Student: The target is a JAB domain-containing protein from an unclassified Bosea, and the binder is a 91-residue minibinder.

Target sequence: MRYLIRVADDALESLALAAIEACCLGDGQGRDFEHVETYGYLWGYRKIAPDLTTIFIAKASVSISACRGDSYVIPNPQALPLKDNFVARWSPHLAFLGEFHSHPFKDFASVRQSRGFEFSEQDIDSFVGDDPLWSRSSNNPIMLVITVCRLSQVRASWCSQPRGNVFTFSVGEFRFWLNAAVGFVSENGDRYYTENRRSAATLDLNSRYFNLQNDRIHELAG

Starting binder: GIDEFDLRIIRRHFRQFRRNFRDEEALRAFFRKRPDDHDDEDAEDQRDTARQLYSYAKEYSYAEIARELGLTEEERRLLKEVMRLVPKYFF

Here is the predicted structure of the unmutated complex.
């Protein structure tokens, strides 16, 4: 099974805003960490075809109750049922899809040197072991990591895709990396996820901000 | 052939590469300079775009990518130049 992952502009904006706030301002208390991770949940819908599942992320919601640190985040176990039950009433056409969290970095060099956009071993272990996440997503959850850093200067609209499951883009003084994994269950009931293999999971971002549909227009205007 | 999702990614990289480098001389001039500790993020991204094109051309072959993208003769020369410059720059 291959996965194609699309993100609505409003959901992408919500992810980016959550990531920059946690990265730049922490929890607002200035306690232990200047740059913290944040965490939340994703809703949308799936289109299932032979050998291809297309996943449409329509909504992202930050979990305010999560405990946040510079290298970890602990979700509140009551947050998912609370939010999912509300979404089921408010937007009954949406299904629960999975989780997101952020990786905050001080600058561009730090992300590149540490490969900060990659999933950590703890990210993978937490994802595979999160029983409520799997049950509410019909055993097909998404983990989405948004990595963020501040750039040395303001930058024009730009994007690139280093791997099928990794997409990177700049907005003003910020650089983002999205990294996606999709969980699935084998016939034996074992939990697996799409590894960093090409073509297992592919981000297909088509935001107006990236100007991907209008690249030719931008070249003509410039 | 080339996987359809990879082909979309390769097209995006090539379009970005063309925006960065109009001709072979511009590409050569850029790669004459070694990385500087004071290089900005744009220079790093330009290097990464070329590296990604090289990586795909190694995997699928230069000829297959040139055919699948429908590259012009000028564009084929540019991609061939990437195949020459990138390994010398990064090794």
């Amino acid at each position: 099974m291959r996965y194609l992952i699309r993100v609505a502009d409003d959901a992408l904006e919500s992810l980016a805003l959550a990531a920059i706030e946690a990265c730049c301002l922490g929890d607002g208390q200035g306690r232990d960490f200047e740059h913290v991770e944040t965490y939340g949940y994703l809703w949308g819908y799936r289109k299932i075809a032979p050998d291809l599942t297309t996943i449409f992320i329509a909504k992202a919601s930050v979990s305010i109750s999560a405990c946040r640190g510079d290298s970890y985040v602990i979700p509140n176990p009551q947050a998912l049922p609370l939010k999912d039950n509300f979404v089921a009433r408010w937007s009954p056409h949406l299904a629960f899809l999975g989780e997101f969290h952020s990786h905050p970095f001080k600058d561009f060099a730090s992300v590149r040197q540490s490969r900060g956009f990659e999933f950590s071993e703890q990210d993978i272990d937490s994802f595979v072991g999160d029983d409520p996440l799997w049950s509410r997503s019909s055993n097909n959850p998404i983990m989405l990591v948004i990595t963020v850093c501040r750039l040395s200067q303001v930058r024009a609209s730009w994007c690139s895709q280093p791997r099928g499951n990794v997409f990177t883009f700049s907005v003003g003084e910020f650089r983002f990396w999205l990294n996606a994994a999709v969980g699935f269950v084998s016939e034996n009931g074992d939990r697996y996820y799409t590894e960093n293999r090409r073509s297992a999971a592919t981000l297909d971002l088509n935001s107006r901000y990236f100007n991907l549909q209008n690249d030719r227009i931008h070249e003509l205007a410039g | 052939g080339i996987d359809e999702f990879d082909l979309r990614i390769i097209r995006r990289h090539f379009r970005q590469f063309r925006r960065n480098f109009r001709d072979e001389e511009a590409l050569r001039a850029f790669f004459r300079k070694r990385p500087d500790d004071h290089d900005d993020e744009d220079a790093e991204d330009q290097r990464d775009t070329a590296r990604q094109l090289y990586s795909y051309a190694k995997e699928y072959s230069y000829a297959e990518i040139a055919r699948e993208l429908g590259l012009t003769e000028e564009e084929r020369r540019l991609l061939k130049e990437v195949m020459r410059l990138v390994p010398k720059y990064f090794f």

What is the site like?

Tutor: It mixes hydrophobic patches with many arginines. The binder's first helix lies against target strand residues, including Arg2, Leu4 and Leu52, and reaches Gln161 in a loop. Its third helix faces target Phe108, Arg112, Arg155 and Arg175. All structures and binding outcomes here are computational estimates, and none has been measured.

Student: What does F5E do, in the first helix?

Tutor: It is predicted to weaken binding sharply. Binder Phe5 rests against target Arg2, Leu4, Leu52 and Thr202, whereas the glutamate mutant has no reliable placement. A charged group is probably a poor substitute for a ring covering leucines.

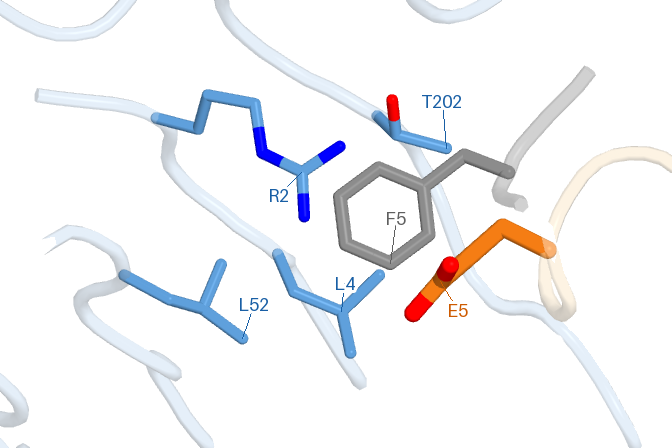
The F5E swap beside target Arg2, Leu4, Leu52 and Thr202, with the old side chain gray, the new one orange and target residues blue. Dashes in these pictures mark polar contacts in a single prediction; the text follows the consensus of the predictions, so the two can differ.

Student: And Q52M, in the third helix?

Tutor: Predicted affinity holds steady, so the parent, our best design so far, stays. Binder Gln52 lies against target Pro162, while methionine only grazes Gln161 and Pro162. Binder His13 adds a hydrogen bond to target Ser160, without a net benefit.

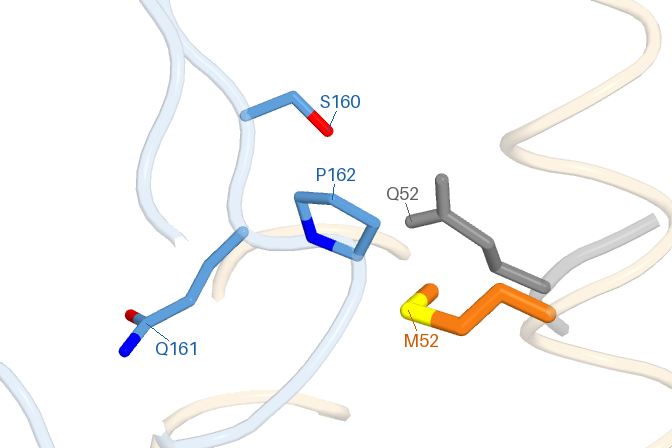
The Q52M swap with target Ser160, Gln161 and Pro162.

Student: How about D40N?

Tutor: Binding is predicted to be essentially unchanged, and the swap is not kept. Neither aspartate nor asparagine makes lasting contact with the target from this binder loop, which may be why the charge matters little.

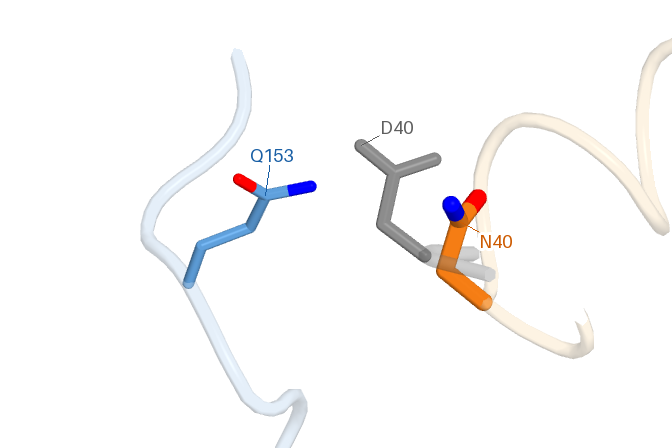
The D40N swap near target Gln153.

Student: What happens with F5L?

Tutor: Predicted affinity falls, and Phe5 stays. The mutant cannot be placed on the target with confidence. Leucine is hydrophobic too, but smaller and branched, so it may not cover target Leu4 and Leu52 as the flat ring does.

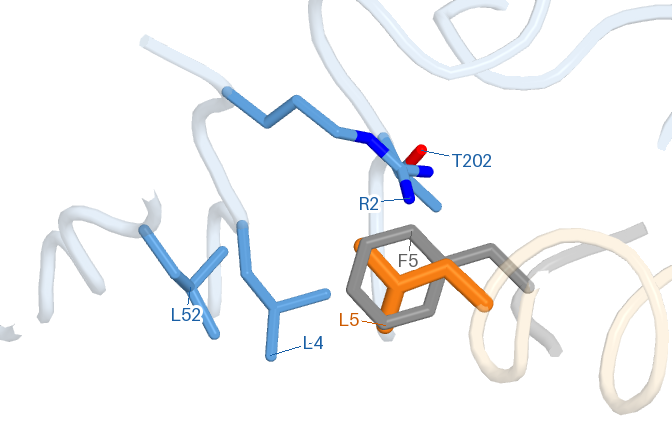
The F5L swap with target Arg2, Leu4, Leu52 and Thr202.

Student: What about Q52N?

Tutor: This swap is predicted to strengthen binding, and the mutant becomes the parent. Asparagine sits against target Pro162 just as glutamine does, so the contacts don't explain the gain. Perhaps the shorter amide loses less freedom on binding.

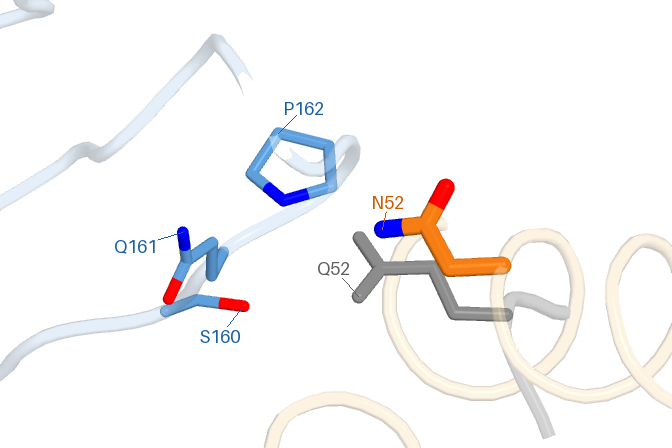
The Q52N swap with target Ser160, Gln161 and Pro162.

Student: How does D48Q fare, on the same helix?

Tutor: Predicted affinity drops steeply, so it is discarded. Binder Asp48 forms a salt bridge with target Arg112, and with glutamine no dependable binding arrangement emerges. Losing the negative charge is the likely cause, although the side chain also gets longer.

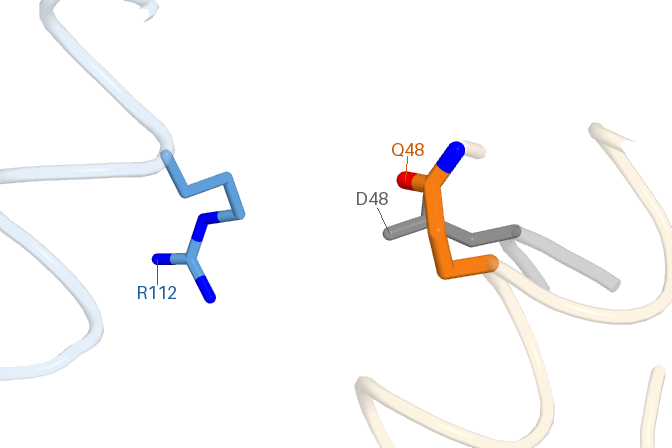
The D48Q swap beside target Arg112.

Student: And F5M?

Tutor: It is predicted to weaken binding, and the parent is retained. Methionine touches the same target residues as Phe5 does in this parent: Arg2, Leu4 and Leu52. Binder Arg8 and Arg12 even add contacts with target Ile217 and Asp215, respectively. The contacts alone don't account for the loss, but a flexible chain may fill the patch less well than a ring.

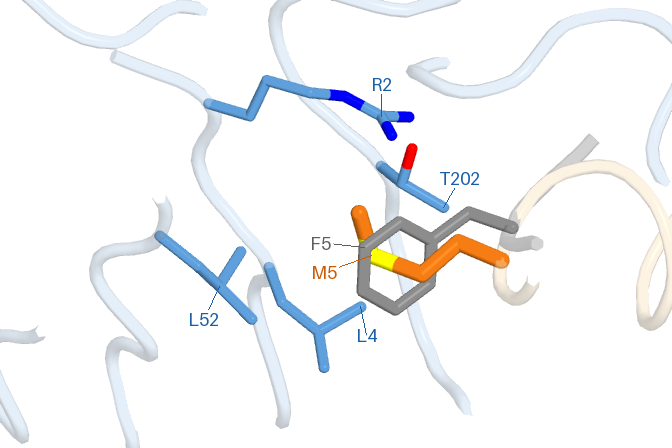
The F5M swap with target Arg2, Leu4, Leu52 and Thr202.

Student: What does H13N do, further along the first helix?

Tutor: Predicted affinity rises, making this mutant the new parent. Asparagine preserves histidine's hydrogen bond to the backbone of target Gln161 but gives up the packing against that residue. Meanwhile, binder Phe5 reaches target Ile217 and His218, and binder Arg8 also meets Ile217. The smaller side chain may let the helix settle against this additional surface.

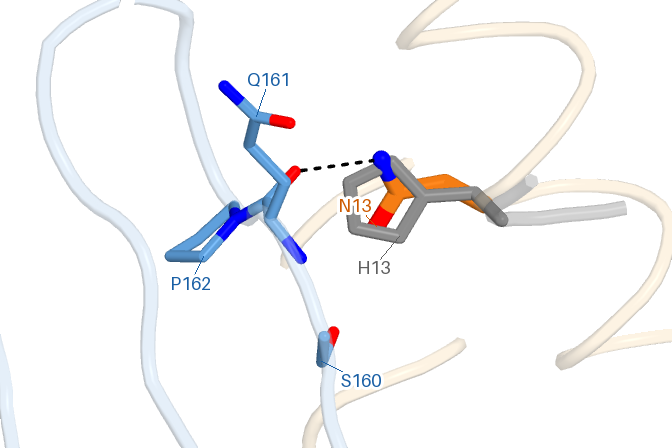
The H13N swap with target Ser160, Gln161 and Pro162.

Student: What about Y56K, in the third helix?

Tutor: A large loss of affinity is predicted, so Tyr56 stays. In the parent it lies against target Pro162 and Arg163 and hydrogen-bonds to the Pro162 backbone. Lysine holds no lasting contact, and the binder shifts, pulling its Phe5 and Arg8 off target Ile217 while forming other contacts. The ring probably braces the binder on this loop, where a positive charge may also be unwelcome beside Arg163.

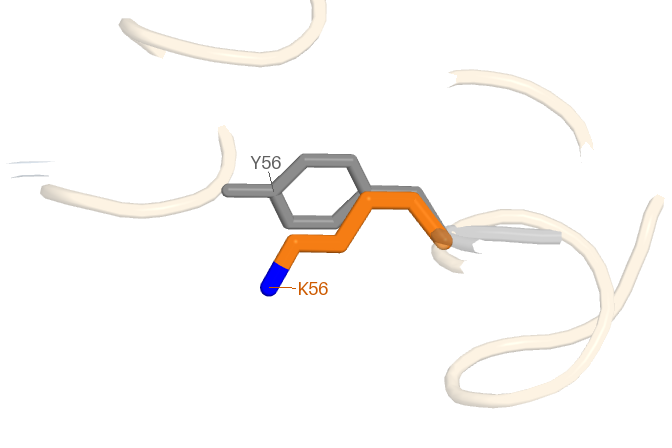
The Y56K swap, with the old binder overlaid on the new pose and no target residue near enough to draw.

Student: And D3S, in the loop before the first helix?

Tutor: The prediction is weaker binding, and the swap is dropped. Binder Asp3's salt bridge with target Arg2 becomes a hydrogen bond from serine, and binder Phe5 and Arg8 again lose target Ile217. The charge pair seems to help hold this end of the helix in place.

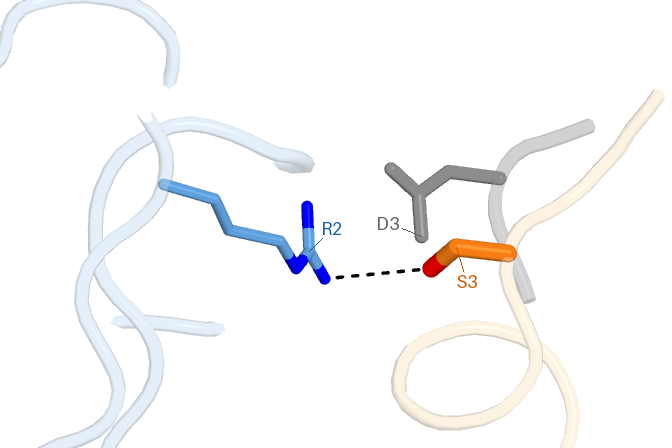
The D3S swap beside target Arg2.

Student: What does F5K give?

Tutor: Predicted affinity falls a long way, leaving the parent in place. Binder Phe5 now spans target Arg2, Leu4, Leu52, Thr202, Ile217 and His218, while the lysine mutant's position is uncertain. Lysine would bring a positive charge onto a largely hydrophobic patch next to an arginine, a plausible double penalty.

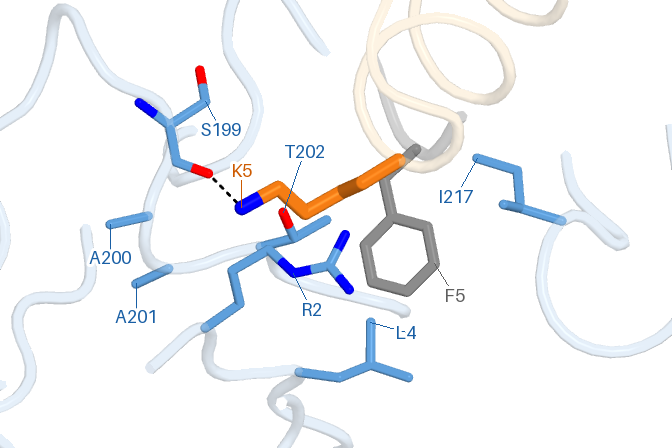
The F5K swap with target Arg2, Leu4, Ser199, Ala200, Ala201, Thr202 and Ile217.

Student: How about E41Y, in the third helix?

Tutor: It makes no real difference to predicted binding and is not adopted. Like glutamate, tyrosine contacts target Phe108 and Leu151 and hydrogen-bonds to both the backbone and side chain of Ser152. Its packing moves from Ser152 to Arg155. That suggests the position needs reach and hydrogen bonding more than charge.

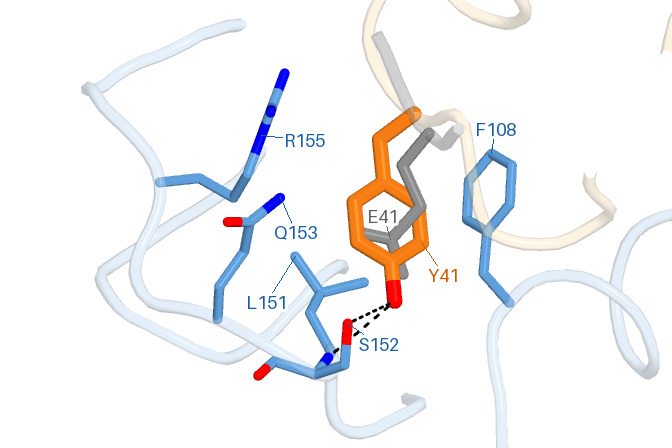
The E41Y swap with target Phe108, Leu151, Ser152, Gln153 and Arg155.

Student: And R12Y, in the first helix?

Tutor: Predicted affinity stays about level, so the parent keeps Arg12. The arginine hydrogen-bonds to target Gln161 and the Asp215 backbone, and forms a salt bridge with Asp215. Tyrosine gives these up, bonds to the Cys159 backbone and adds packing against Ser160 and Gln161. Both touch Asp215 and Ile217, and the gains and losses appear to cancel.

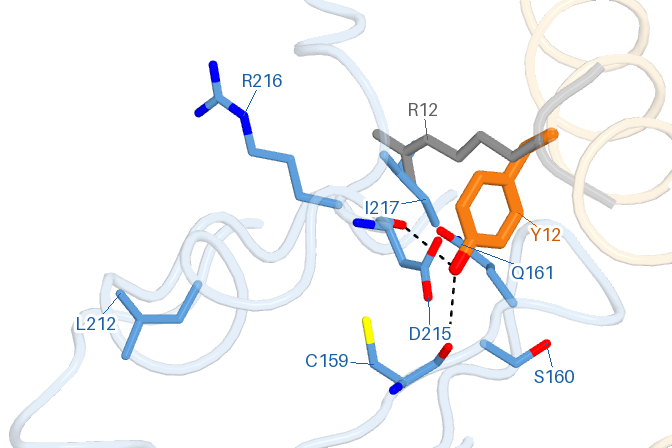
The R12Y swap with target Cys159, Ser160, Gln161, Leu212, Asp215, Arg216 and Ile217.

Student: What happens with N52M?

Tutor: It is predicted to weaken binding, and Asn52 remains. Methionine merely brushes target Gln161 and Pro162, where asparagine rests against Pro162. The binder also shifts, so its Phe5 and Arg8 leave target Ile217. This fits the earlier mutants, in which methionine matches glutamine and asparagine outperforms it: a short side chain seems to suit this spot.

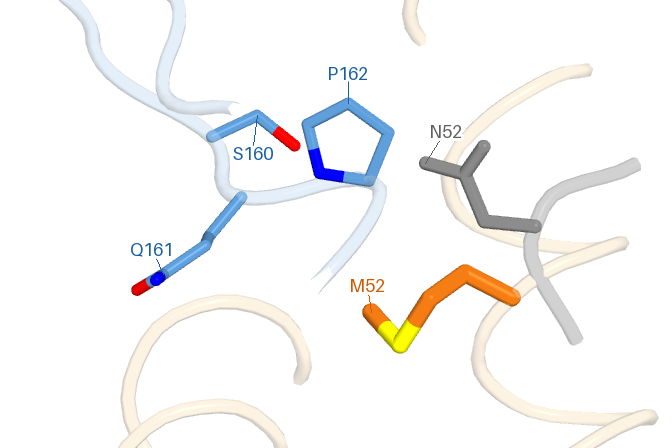
The N52M swap with target Ser160, Gln161 and Pro162.

Student: What about R8I, in the first helix?

Tutor: Predicted binding strengthens, and this mutant takes over as the parent. Binder Arg8 touches target Ile217 and hydrogen-bonds to the Arg216 backbone. Isoleucine loses that bond but nestles against both Ile217 and Leu220, while binder Glu4 gains a salt bridge with target Arg2. A branched hydrocarbon probably matches this greasy face of the target helix better than a long, charged chain.

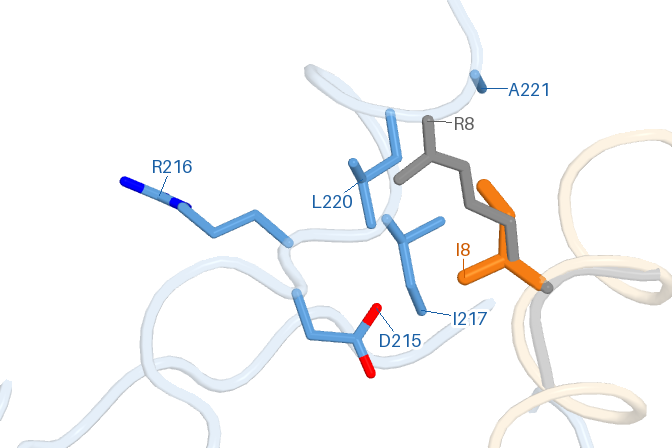
The R8I swap with target Asp215, Arg216, Ile217, Leu220 and Ala221.

Student: And F5E on this parent?

Tutor: Predicted affinity again falls sharply, and the swap is rejected. Glutamate forms a salt bridge with target Arg2 and touches Ser199 and Thr202, but abandons the ring's contacts with Leu4, Leu52, Ile217 and Ala221. The binder shifts, and its Asp3 and Glu4 lose their own salt bridges with Arg2. The new charge pair apparently cannot repay those losses.

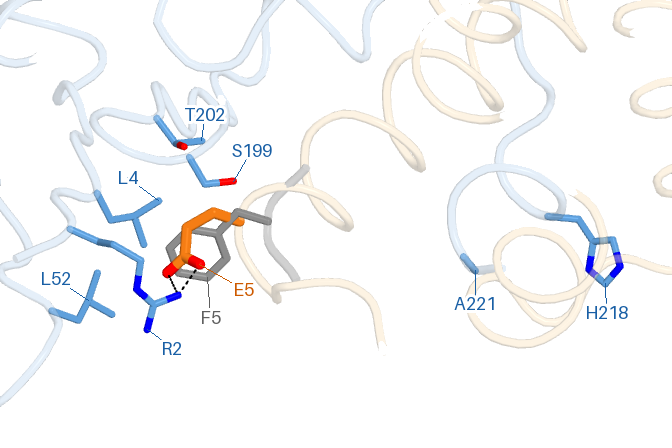
The F5E swap with target Arg2, Leu4, Leu52, Ser199, Thr202, His218 and Ala221.

Student: Which design is best overall?

Tutor: The one carrying Q52N, H13N and R8I. It is predicted to bind far more strongly than the start, and its interface is modelled with confidence.

Final binder: GIDEFDLIIIRRNFRQFRRNFRDEEALRAFFRKRPDDHDDEDAEDQRDTARNLYSYAKEYSYAEIARELGLTEEERRLLKEVMRLVPKYFF

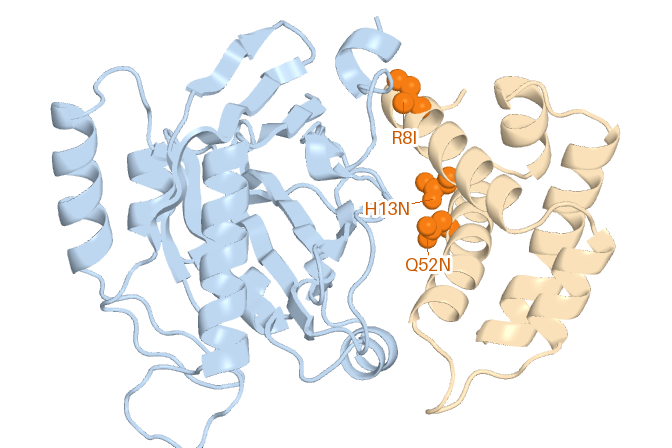
The whole final complex, with the target pale blue, the binder pale orange and the side chains that differ from the start as orange spheres.

Student: So what does this target want from a binder?

Tutor: The predictions favor a hydrophobic anchor on the first helix. Binder Phe5 covers target Leu4, Leu52, Ile217 and Ala221, and Ile8 extends the patch to Leu220. At position 5, leucine and methionine fall short of the ring, and charged residues do worst.

They also favor acids facing the target's arginines, particularly binder Asp48 at Arg112 and Asp3 at Arg2. Binder Glu4, Asp42, Glu44 and Asp45 form salt bridges too, though no mutant tests them.

Along the target loop from Gln161 to Arg163, the preference is for compact asparagines at binder positions 13 and 52, with the ring of Tyr56 against Arg163. Positions 12 and 41 accept tyrosine, and position 40 tolerates losing its charge.

For predicted affinity, avoid putting charge into the Phe5 patch, neutralizing Asp3 or Asp48, lengthening Asn52 or replacing Tyr56 with lysine.